Reshaping an antibody Fv against an aspartate racemase

An arginine on a helix, one turn from an aspartate, marks the site considered here. The target is an aspartate racemase from Alteromonadales, or possibly one domain of it.

Target sequence: MRTRNTINFIIDKYKAAGATSIIPCNSVRFVSDFIGELPERWESYDRDKLIKAVREICELGVTKGKLKRKREKNSKGYIYLIIS

Starting Fv: VH: EVQLQESGPSLVKPSQTLSLTCSVTGDSGKSKSLSWIRKFPGNKLEYMGYILSKKLIDYHPSLKSRISITRDTSKNQYYLQLNSVTTEDTATYYCARSSFVYWGQGTSVTVSS VL: DIVLTQSPATLSVTPGDSVSLSCRASQSIYEDLHWYQQKSHESPRLLIKYASKQHSGIPSRFSGSGSGTDFTLSINSVETEDFGMYFCQQRFTNPTTFGGGTKLEIK

In silico complex, binder last:
Amino acid sequence: MRTRNTINFIIDKYKAAGATSIIPCNSVRFVSDFIGELPERWESYDRDKLIKAVREICELGVTKGKLKRKREKNSKGYIYLIIS
Amino acid sequence: EVQLQESGPSLVKPSQTLSLTCSVTGDSGKSKSLSWIRKFPGNKLEYMGYILSKKLIDYHPSLKSRISITRDTSKNQYYLQLNSVTTEDTATYYCARSSFVYWGQGTSVTVSS
Amino acid sequence: DIVLTQSPATLSVTPGDSVSLSCRASQSIYEDLHWYQQKSHESPRLLIKYASKQHSGIPSRFSGSGSGTDFTLSINSVETEDFGMYFCQQRFTNPTTFGGGTKLEIK
């Protein structure tokens, strides 16, 4: 699965579940539900690497106009709002 | 259809290790993660931990010193070990998958002398 | 840990009544709040995801609302099969935690 397809795939999984945003730091359990449908390297990730991979996907989603960043006050990371 | 079934002893003595197995059938093999949850007398639910792989295992902080979650992918089985149990570990133990959509039937464990 | 406080602890109703069950979080969890039903001698059943999204196959009489710290599960016209325990769960932070439950019982 190409990186472009991975972005769309992950966003679509969140949307189908009913989420309106993606928060990388709490994404591990949810992404793990479908990790076998992602490129094989994802199954070798530890917690920190998985979170980093989701964050990178979210930043690419912002670049492609599929997500919008929202920084919470006193937060060191972003929440990524899903653009309908 | 995905089915989960817990198995193991129904009675364990204090200070011993509780060992449970969750057997999974009817899945495509795409989902590899599994969570353990327990329900105490009085209907309190507690998440215990989660496994995806040897590199990605998550434990409830209060249990981290005495819990171990492992899996055998060839058997599609998942294992819970809880060391040094006390009567406060008396509960019904569940395994769950797919963001807590699929649950086993639960297995009742009593910790008593 | 995020504490979820459910109220009331017990709700006695007659079939056909409409009810609301409350879940309050000790800090904002945005919409990362999920509802379950558990009947006697059964496993929990997922009803509502992300505060308001019905899980597949759940009757339309179950609906959820809220965000931040205050959440509500609504059951419009309670049916006899709806009696049992209801739990909320947050997945916003580790560890994921559950509320203490509300027992829905026949009056």
């Amino acid at each position: 699965m190409r990186t472009r397809n991975t972005i769309n795939f992950i966003i679509d999984k969140y949307k189908a579940a009913g989420a309106t945003s993606i928060i990388p730091c709490n994404s591990v359990r949810f992404v793990s539900d479908f990790i076998g449908e992602l490129p094989e390297r994802w199954e070798s990730y530890d917690r920190d690497k998985l979170i980093k991979a989701v964050r990178e996907i979210c930043e690419l989603g912002v670049t492609k106009g599929k997500l919008k960043r929202k920084r919470e006050k006193n937060s060191k990371g972003y929440i990524y709002l899903i653009i309908s | 259809e995905v089915q989960l079934q817990e198995s193991g002893p129904s009675l364990v003595k204090p200070s011993q290790t509780l060992s449970l197995t969750c057997s999974v059938t009817g899945d495509s093999g795409k989902s590899k993660s599994l969570s353990w949850i327990r329900k105490f007398p009085g209907n309190k639910l507690e998440y215990m931990g989660y496994i995806l792989s040897k590199k990605l295992i998550d434990y409830h902080p209060s249990l981290k010193s005495r819990i171990s979650i492992t899996r055998d992918t060839s058997k599609n089985q998942y294992y819970l070990q809880l060391n040094s149990v006390t009567t406060e570990d008396t509960a019904t133990y569940y395994c769950a998958r797919s963001s807590f959509v699929y649950w086993g039937q639960g297995t009742s464990v009593t910790v008593s002398s | 840990d995020i504490v979820l406080t459910q109220s009331p602890a017990t709700l006695s109703v007659t079939p056909g009544d409409s009810v609301s069950l409350s879940c309050r979080a000790s800090q904002s969890i945005y919409e990362d709040l999920h509802w379950y039903q558990q009947k006697s001698h059964e496993s929990p059943r997922l009803l509502i995801k992300y505060a308001s999204k019905q899980h597949s196959g759940i009757p339309s009489r179950f609906s959820g609302s809220g965000s931040g710290t205050d959440f509500t599960l609504s059951i419009n016209s309670v049916e006899t099969e709806d009696f049992g325990m209801y739990f909320c769960q947050q997945r916003f932070t580790n560890p994921t935690t559950f509320g203490g439950g509300t027992k829905l019982e026949i009056k």

The arginine is Arg29 and the aspartate Asp33. Antibody residues are labelled HC (heavy chain) or LC (light chain), and unlabelled residues belong to the target. Numbering is sequential along each chain and follows no antibody scheme. All structures and effects on binding are computational judgements of a predicted interface, not measurements. Each mutant is compared with the template, the best design so far, which stays in place unless a replacement is stated.

(1) The first mutant has lysine in place of HC Ser99, a CDR-H3 residue that hydrogen-bonds to Asp33 through both backbone and side chain. Predicted binding is greatly reduced. The lysine keeps the backbone bond, forms a salt bridge with Asp33 and lies against Phe30. These contacts do not explain the loss, though so long a side chain may be hard to accommodate here.

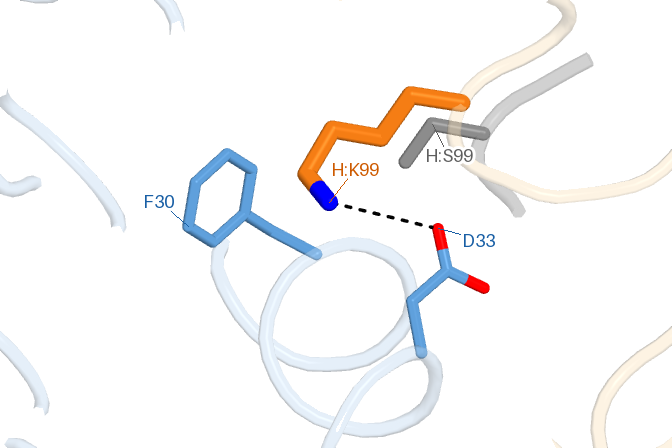
Lysine in place of HC Ser99 beside Phe30 and Asp33, with the old side chain gray, the new one orange and target residues blue. Only one of the repeated predictions is pictured each time, with dashes for its possible hydrogen bonds; the discussion ignores those that don't recur across predictions.

(2) Valine goes in place of HC Ser31, which grazes Asp33, and asparagine in place of LC Tyr30, which hydrogen-bonds to Glu72 and rests on Ile79. Predicted binding is essentially unchanged. The valine meets Ile35 and Glu43 and bonds backbone to backbone with Gly36, while the asparagine finds no lasting partner. A gain on one chain may offset a loss on the other.

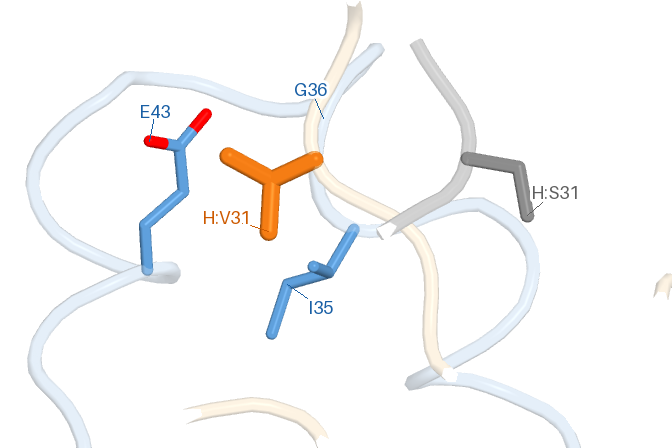
Valine in place of HC Ser31 near Ile35, Gly36 and Glu43, with the old binder overlaid on the new pose.

(3) This mutant carries lysine in place of HC Ser98, at the edge of Asp33, and aspartate in place of LC Tyr50, whose ring covers Ala17, Gly18 and Ala19. It underperforms badly in silico. No reliable pose emerges, so new contacts cannot be assigned. A carboxylate is plausibly a poor cover for that small, uncharged patch, but the lysine could also be responsible.

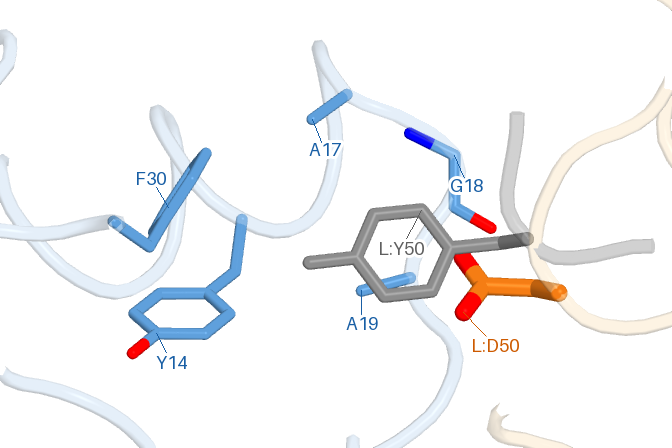
Aspartate in place of LC Tyr50, shown with Ala17, Gly18 and Ala19.

(4) Aspartate is put in place of LC Glu31, a hydrogen-bond partner of Thr20, and histidine in place of LC Tyr50, over Ala17 to Ala19. The predicted effect is neutral. The shorter acid still bonds to Thr20, and histidine still covers Gly18 and Ala19. Each change seems to preserve enough of the original chemistry.

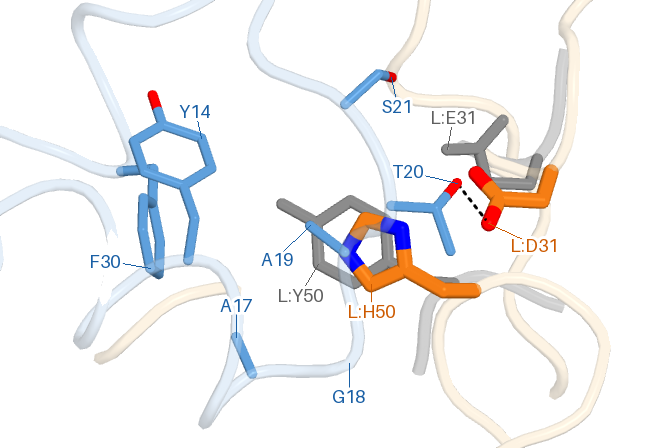
Histidine in place of LC Tyr50 and aspartate in place of LC Glu31, along Ala17 to Ser21.

(5) Next come arginine in place of HC Lys32, which forms a salt bridge with Glu43, and glycine in place of HC Ser98, which brushes Asp33. The modelled interaction gets stronger, and this mutant becomes the template. Arginine keeps the salt bridge and also leans on Ile35, while the HC Lys30 backbone gains hydrogen bonds to Ile35 and Gly36. CDR-H1 may be better seated, through either the broader arginine or the freedom that glycine gives CDR-H3.

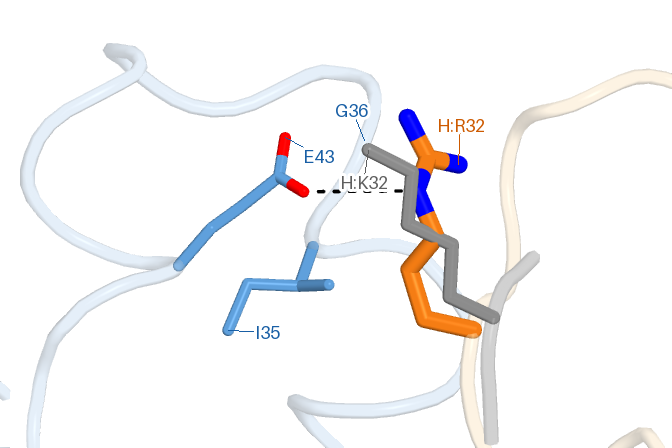
Arginine in place of HC Lys32, with Ile35, Gly36 and Glu43.

(6) The changes are alanine in place of HC Ser31, which lies against Asp33; arginine in place of HC Tyr50, which lies against Arg29; and tyrosine in place of LC Glu31, now only skimming Thr20. The mutant is expected to be a much weaker binder. The new arginine pairs with Asp33 but brings its positive charge close to Arg29. Alanine and tyrosine contribute little contact, and HC Lys30 loses its backbone bonds. Repulsion is a likely contributor, although the changes cannot be separated.

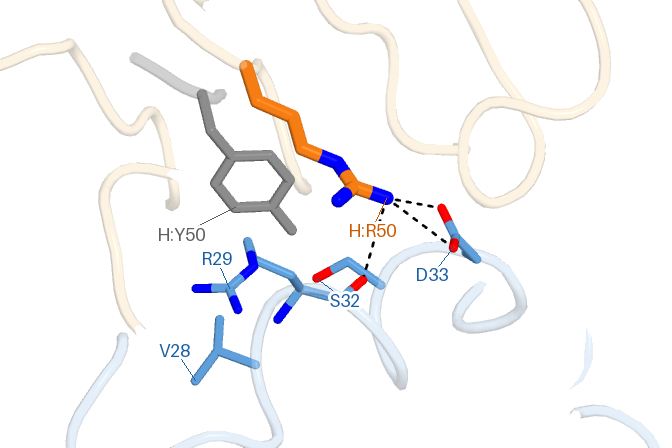
Arginine in place of HC Tyr50, among Val28, Arg29, Ser32 and Asp33.

(7) The only change is phenylalanine in place of HC Leu52, which sits against Ser32 and Ile35 from CDR-H2. The predicted effect is negative. The ring touches the same residues, but HC Lys30 loses its backbone bonds and HC Arg32 leaves Ile35. The larger side chain probably displaces neighbouring CDR-H1 without adding anything itself.

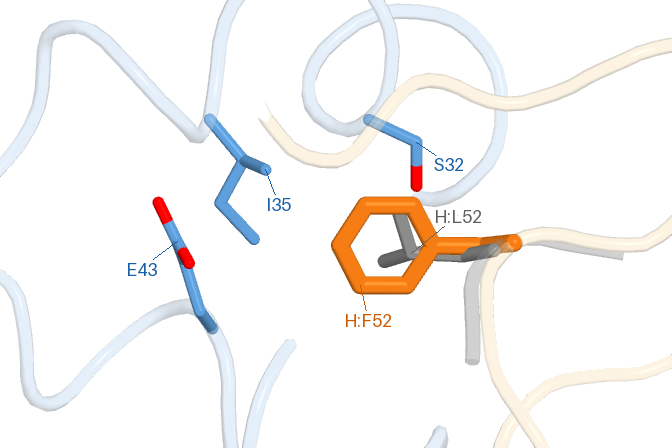
Phenylalanine in place of HC Leu52, beside Ser32, Ile35 and Glu43.

(8) Tyrosine is introduced in place of LC Asp32, a CDR-L1 residue that scarcely reaches Asn26. The mutant outperforms the template in silico and replaces it. Tyrosine lies against Ile23 and Asn26 and hydrogen-bonds to the Ser21 backbone, and adjacent LC Glu31 engages Thr20, although HC Lys30 gives up its backbone bonds. The ring appears to fill space that aspartate leaves empty, offering both nonpolar surface and a polar tip.

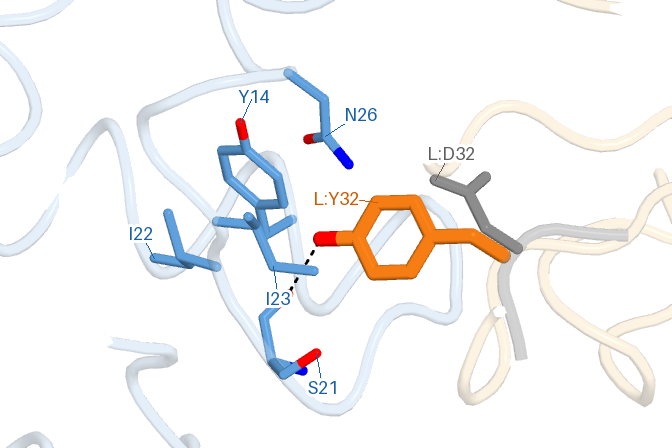
Tyrosine in place of LC Asp32, with Ser21, Ile23 and Asn26.

(9) This mutant combines lysine in place of HC Ser33, which hydrogen-bonds to Asp33, with alanine in place of LC Arg91 and tyrosine in place of LC Phe92. Both CDR-L3 residues bond to Asn26 through their backbones, and the phenylalanine also touches Ile23. Predicted binding is improved, and all the changes enter the template. Lysine forms a salt bridge with Asp33 and bonds to Ser32 and the Arg29 backbone. Tyrosine keeps the phenylalanine's contacts and adds hydrogen bonds to Glu72 and Asn74. Alanine makes little contact but removes a positive charge near Arg29. Any of these could contribute.

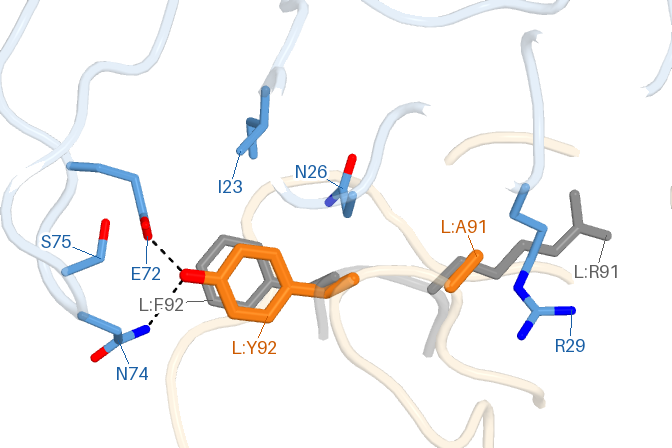
Tyrosine in place of LC Phe92 and alanine in place of LC Arg91, near Ile23, Asn26, Arg29, Glu72 and Asn74.

(10) Arginine stands in place of HC Ser31, asparagine in place of LC Glu31 and aspartate in place of LC Tyr32. The old residues hydrogen-bond, respectively, to the Asp33 backbone, to Thr20 and Ser21, and to the Ser21 backbone, with the tyrosine also covering Ile23 and Asn26. The modelled interaction gets much weaker. Arginine pairs with Glu43 and asparagine holds Thr20, but aspartate makes no stable contact. Since this reverses the change in mutant 8, the missing ring is the likeliest cause.

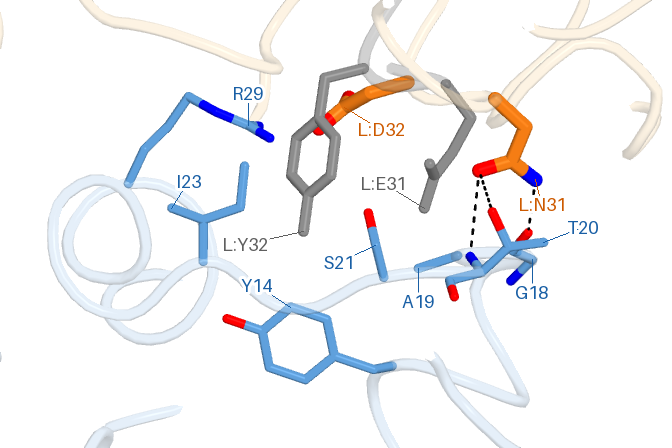
Asparagine in place of LC Glu31 and aspartate in place of LC Tyr32, facing Gly18 to Ser21 and Ile23.

(11) Here aspartate is in place of HC Lys54, which has no persistent target contact, and asparagine in place of HC Ser99, the partner of Asp33. Predicted binding is about the same. Aspartate is likewise unengaged. Asparagine keeps the backbone bond to Asp33 and adds one to the Arg29 backbone, suggesting that a compact polar residue fits where lysine does not.

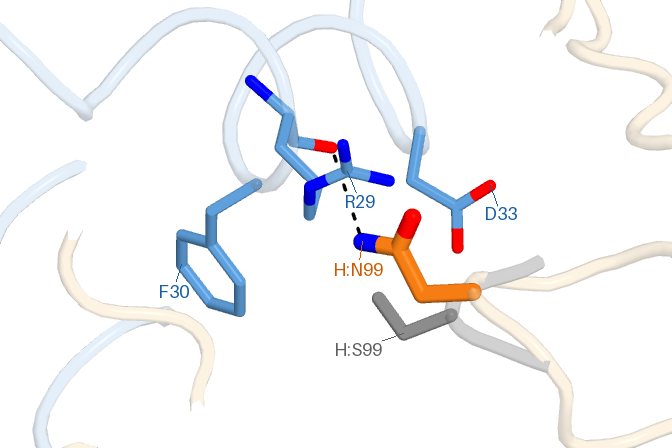
Asparagine in place of HC Ser99, with Arg29, Phe30 and Asp33.

(12) Tyrosine is tried in place of HC Ser31, beside Asp33, with asparagine in place of HC Arg32, which no longer holds the target steadily in this template. The mutant performs on a par with the template in silico. Tyrosine touches Ile35 and hydrogen-bonds to Glu43, while asparagine stays unengaged. One set of contacts is apparently traded for another of similar value.

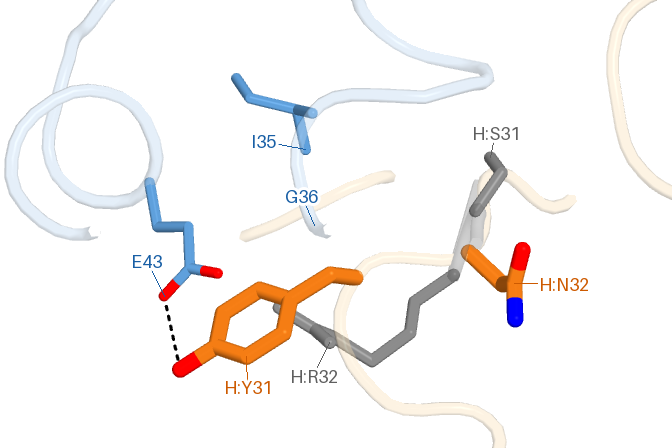
Tyrosine in place of HC Ser31 and asparagine in place of HC Arg32 near Ile35, Gly36 and Glu43, with the old binder overlaid on the new pose.

(13) The mutant has methionine in place of HC Ser53, which just reaches Glu43, and alanine in place of LC Tyr92, which contacts Ile23, Asn26, Glu72 and Asn74. It is expected to be a weaker binder. Methionine finds no partner, and alanine retains only the backbone bond to Asn26. LC Ser28 also lets go of Asn74. Removal of the ring and its hydroxyl probably accounts for the decline.

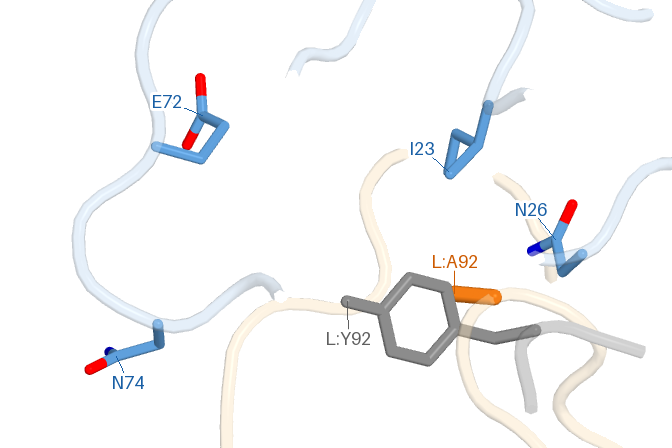
Alanine in place of LC Tyr92, with Ile23, Asn26, Glu72 and Asn74.

(14) Asparagine in place of HC Ser99, the Asp33 partner, is now paired with aspartate in place of LC Asn94, which lightly touches Arg29 and Arg47. Predicted binding is unchanged. Aspartate forms salt bridges with both arginines and asparagine bonds to the Arg29 backbone, but HC Lys33 loses its salt bridge with Asp33. The new ion pairs may only repay that loss and the cost of shedding water.

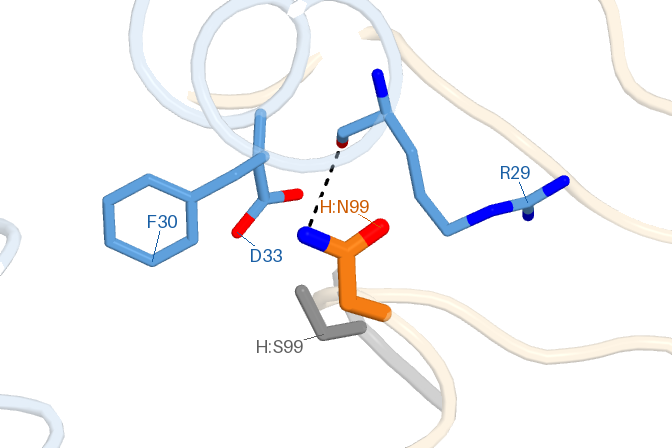
Asparagine in place of HC Ser99 in mutant 14, beside Arg29, Phe30 and Asp33.

(15) Glycine goes in place of HC Ser53 and phenylalanine in place of HC Gly98, residues that only graze Glu43 and Asp33 respectively. The modelled interaction holds roughly level. Glycine makes no steady contact, and even phenylalanine hardly meets Asp33. Neither side chain seems to be pressed against the target, which would explain the tolerance of size.

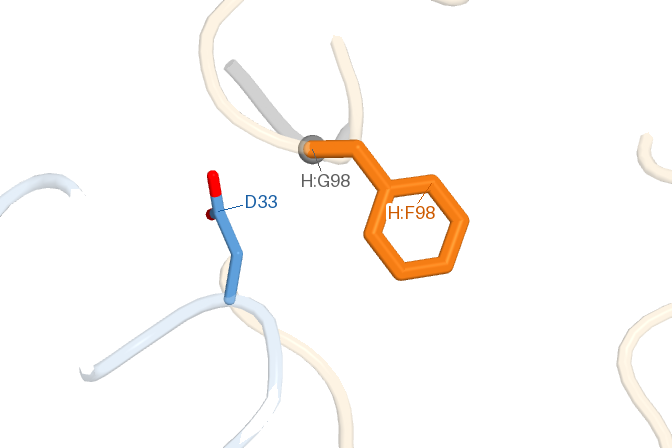
Phenylalanine in place of HC Gly98, shown with Asp33.

(16) Arginines are put in place of HC Lys30 and HC Lys55, which rest on Glu37 and Asp46, and asparagine in place of LC Tyr32, which contacts Ser21, Ile23 and Asn26. The predicted effect is strongly negative. HC Arg30 bonds to the Gly36 backbone, and HC Arg55 bonds to the Ser44 backbone and pairs with Asp46. Asparagine, however, scarcely reaches Ile23, and LC Ser28 and LC Tyr30 lose contacts too. A loosened CDR-L1 probably outweighs the heavy-chain additions.

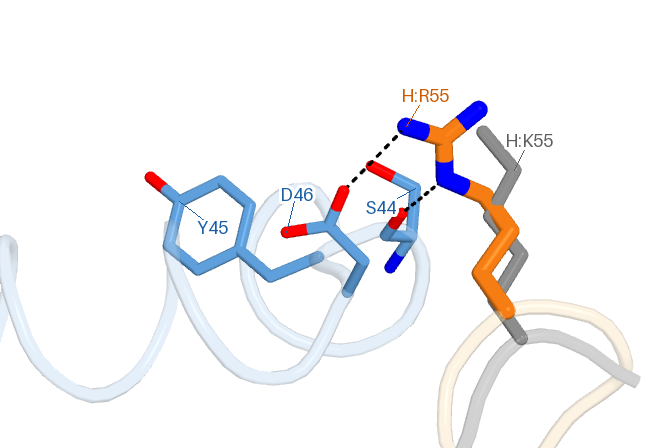
Arginine in place of HC Lys55, next to Ser44, Tyr45 and Asp46.

(17) The same arginines in place of HC Lys30 and HC Lys55, by Glu37 and Asp46, accompany glutamine in place of LC Tyr32, over Ser21, Ile23 and Asn26. Predicted binding is sharply reduced. HC Arg30 only brushes Glu37, HC Arg55 rests on Asp46, and glutamine merely skims the tyrosine's partners. A longer amide seems no substitute for the ring, although the arginines are never tested alone and may share the cost.

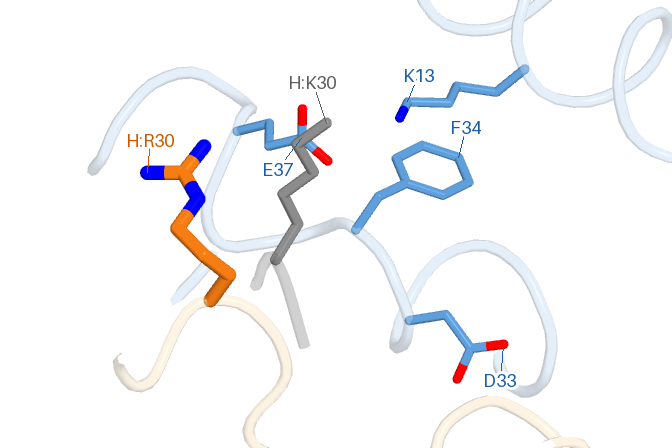
Arginine in place of HC Lys30, with Asp33, Phe34 and Glu37.

The best design is mutant 9, which carries HC Arg32, HC Lys33, HC Gly98, LC Tyr32, LC Ala91 and LC Tyr92. Its interface is modelled with confidence, and it is expected to be a much stronger binder than the starting Fv.

Final Fv: VH: EVQLQESGPSLVKPSQTLSLTCSVTGDSGKSRKLSWIRKFPGNKLEYMGYILSKKLIDYHPSLKSRISITRDTSKNQYYLQLNSVTTEDTATYYCARGSFVYWGQGTSVTVSS VL: DIVLTQSPATLSVTPGDSVSLSCRASQSIYEYLHWYQQKSHESPRLLIKYASKQHSGIPSRFSGSGSGTDFTLSINSVETEDFGMYFCQQAYTNPTTFGGGTKLEIK

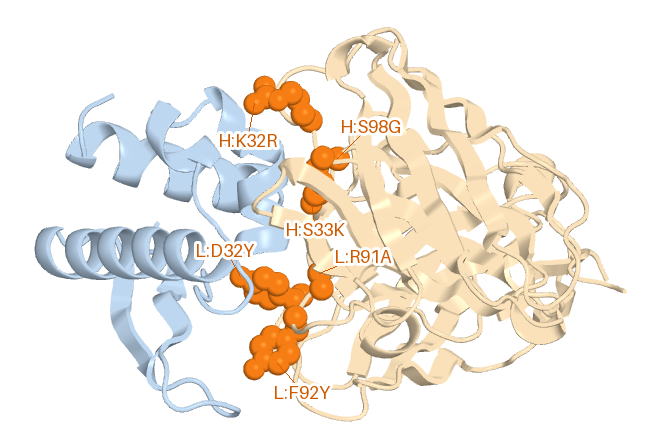
The final complex, with the target pale blue, the binder pale orange and side chains that differ from the start as orange spheres.

For this target, the predictions favor tyrosines on the light chain around Ile23. The clearest case is LC Tyr32, which also bonds to the Ser21 backbone. Every mutant that trades it for an acid or amide fares far worse. LC Tyr92, reaching Glu72 and Asn74, has less direct support. The predictions also favor keeping a ring at LC position 50, over Gly18 and Ala19, and a hydrogen-bonding acid at LC position 31, beside Thr20.

On the heavy chain, the favored arrangement meets Asp33 with lysine at position 33 and a compact polar residue at position 99, and meets Ile35 with leucine at position 52. HC positions 31, 53, 54 and 98 appear more permissive. The predictions argue against lysine at HC position 99, phenylalanine at HC position 52 and, less certainly, positive charge close to Arg29. Added salt bridges are an unreliable guide here, since several appear in mutants whose predicted binding is unchanged or reduced.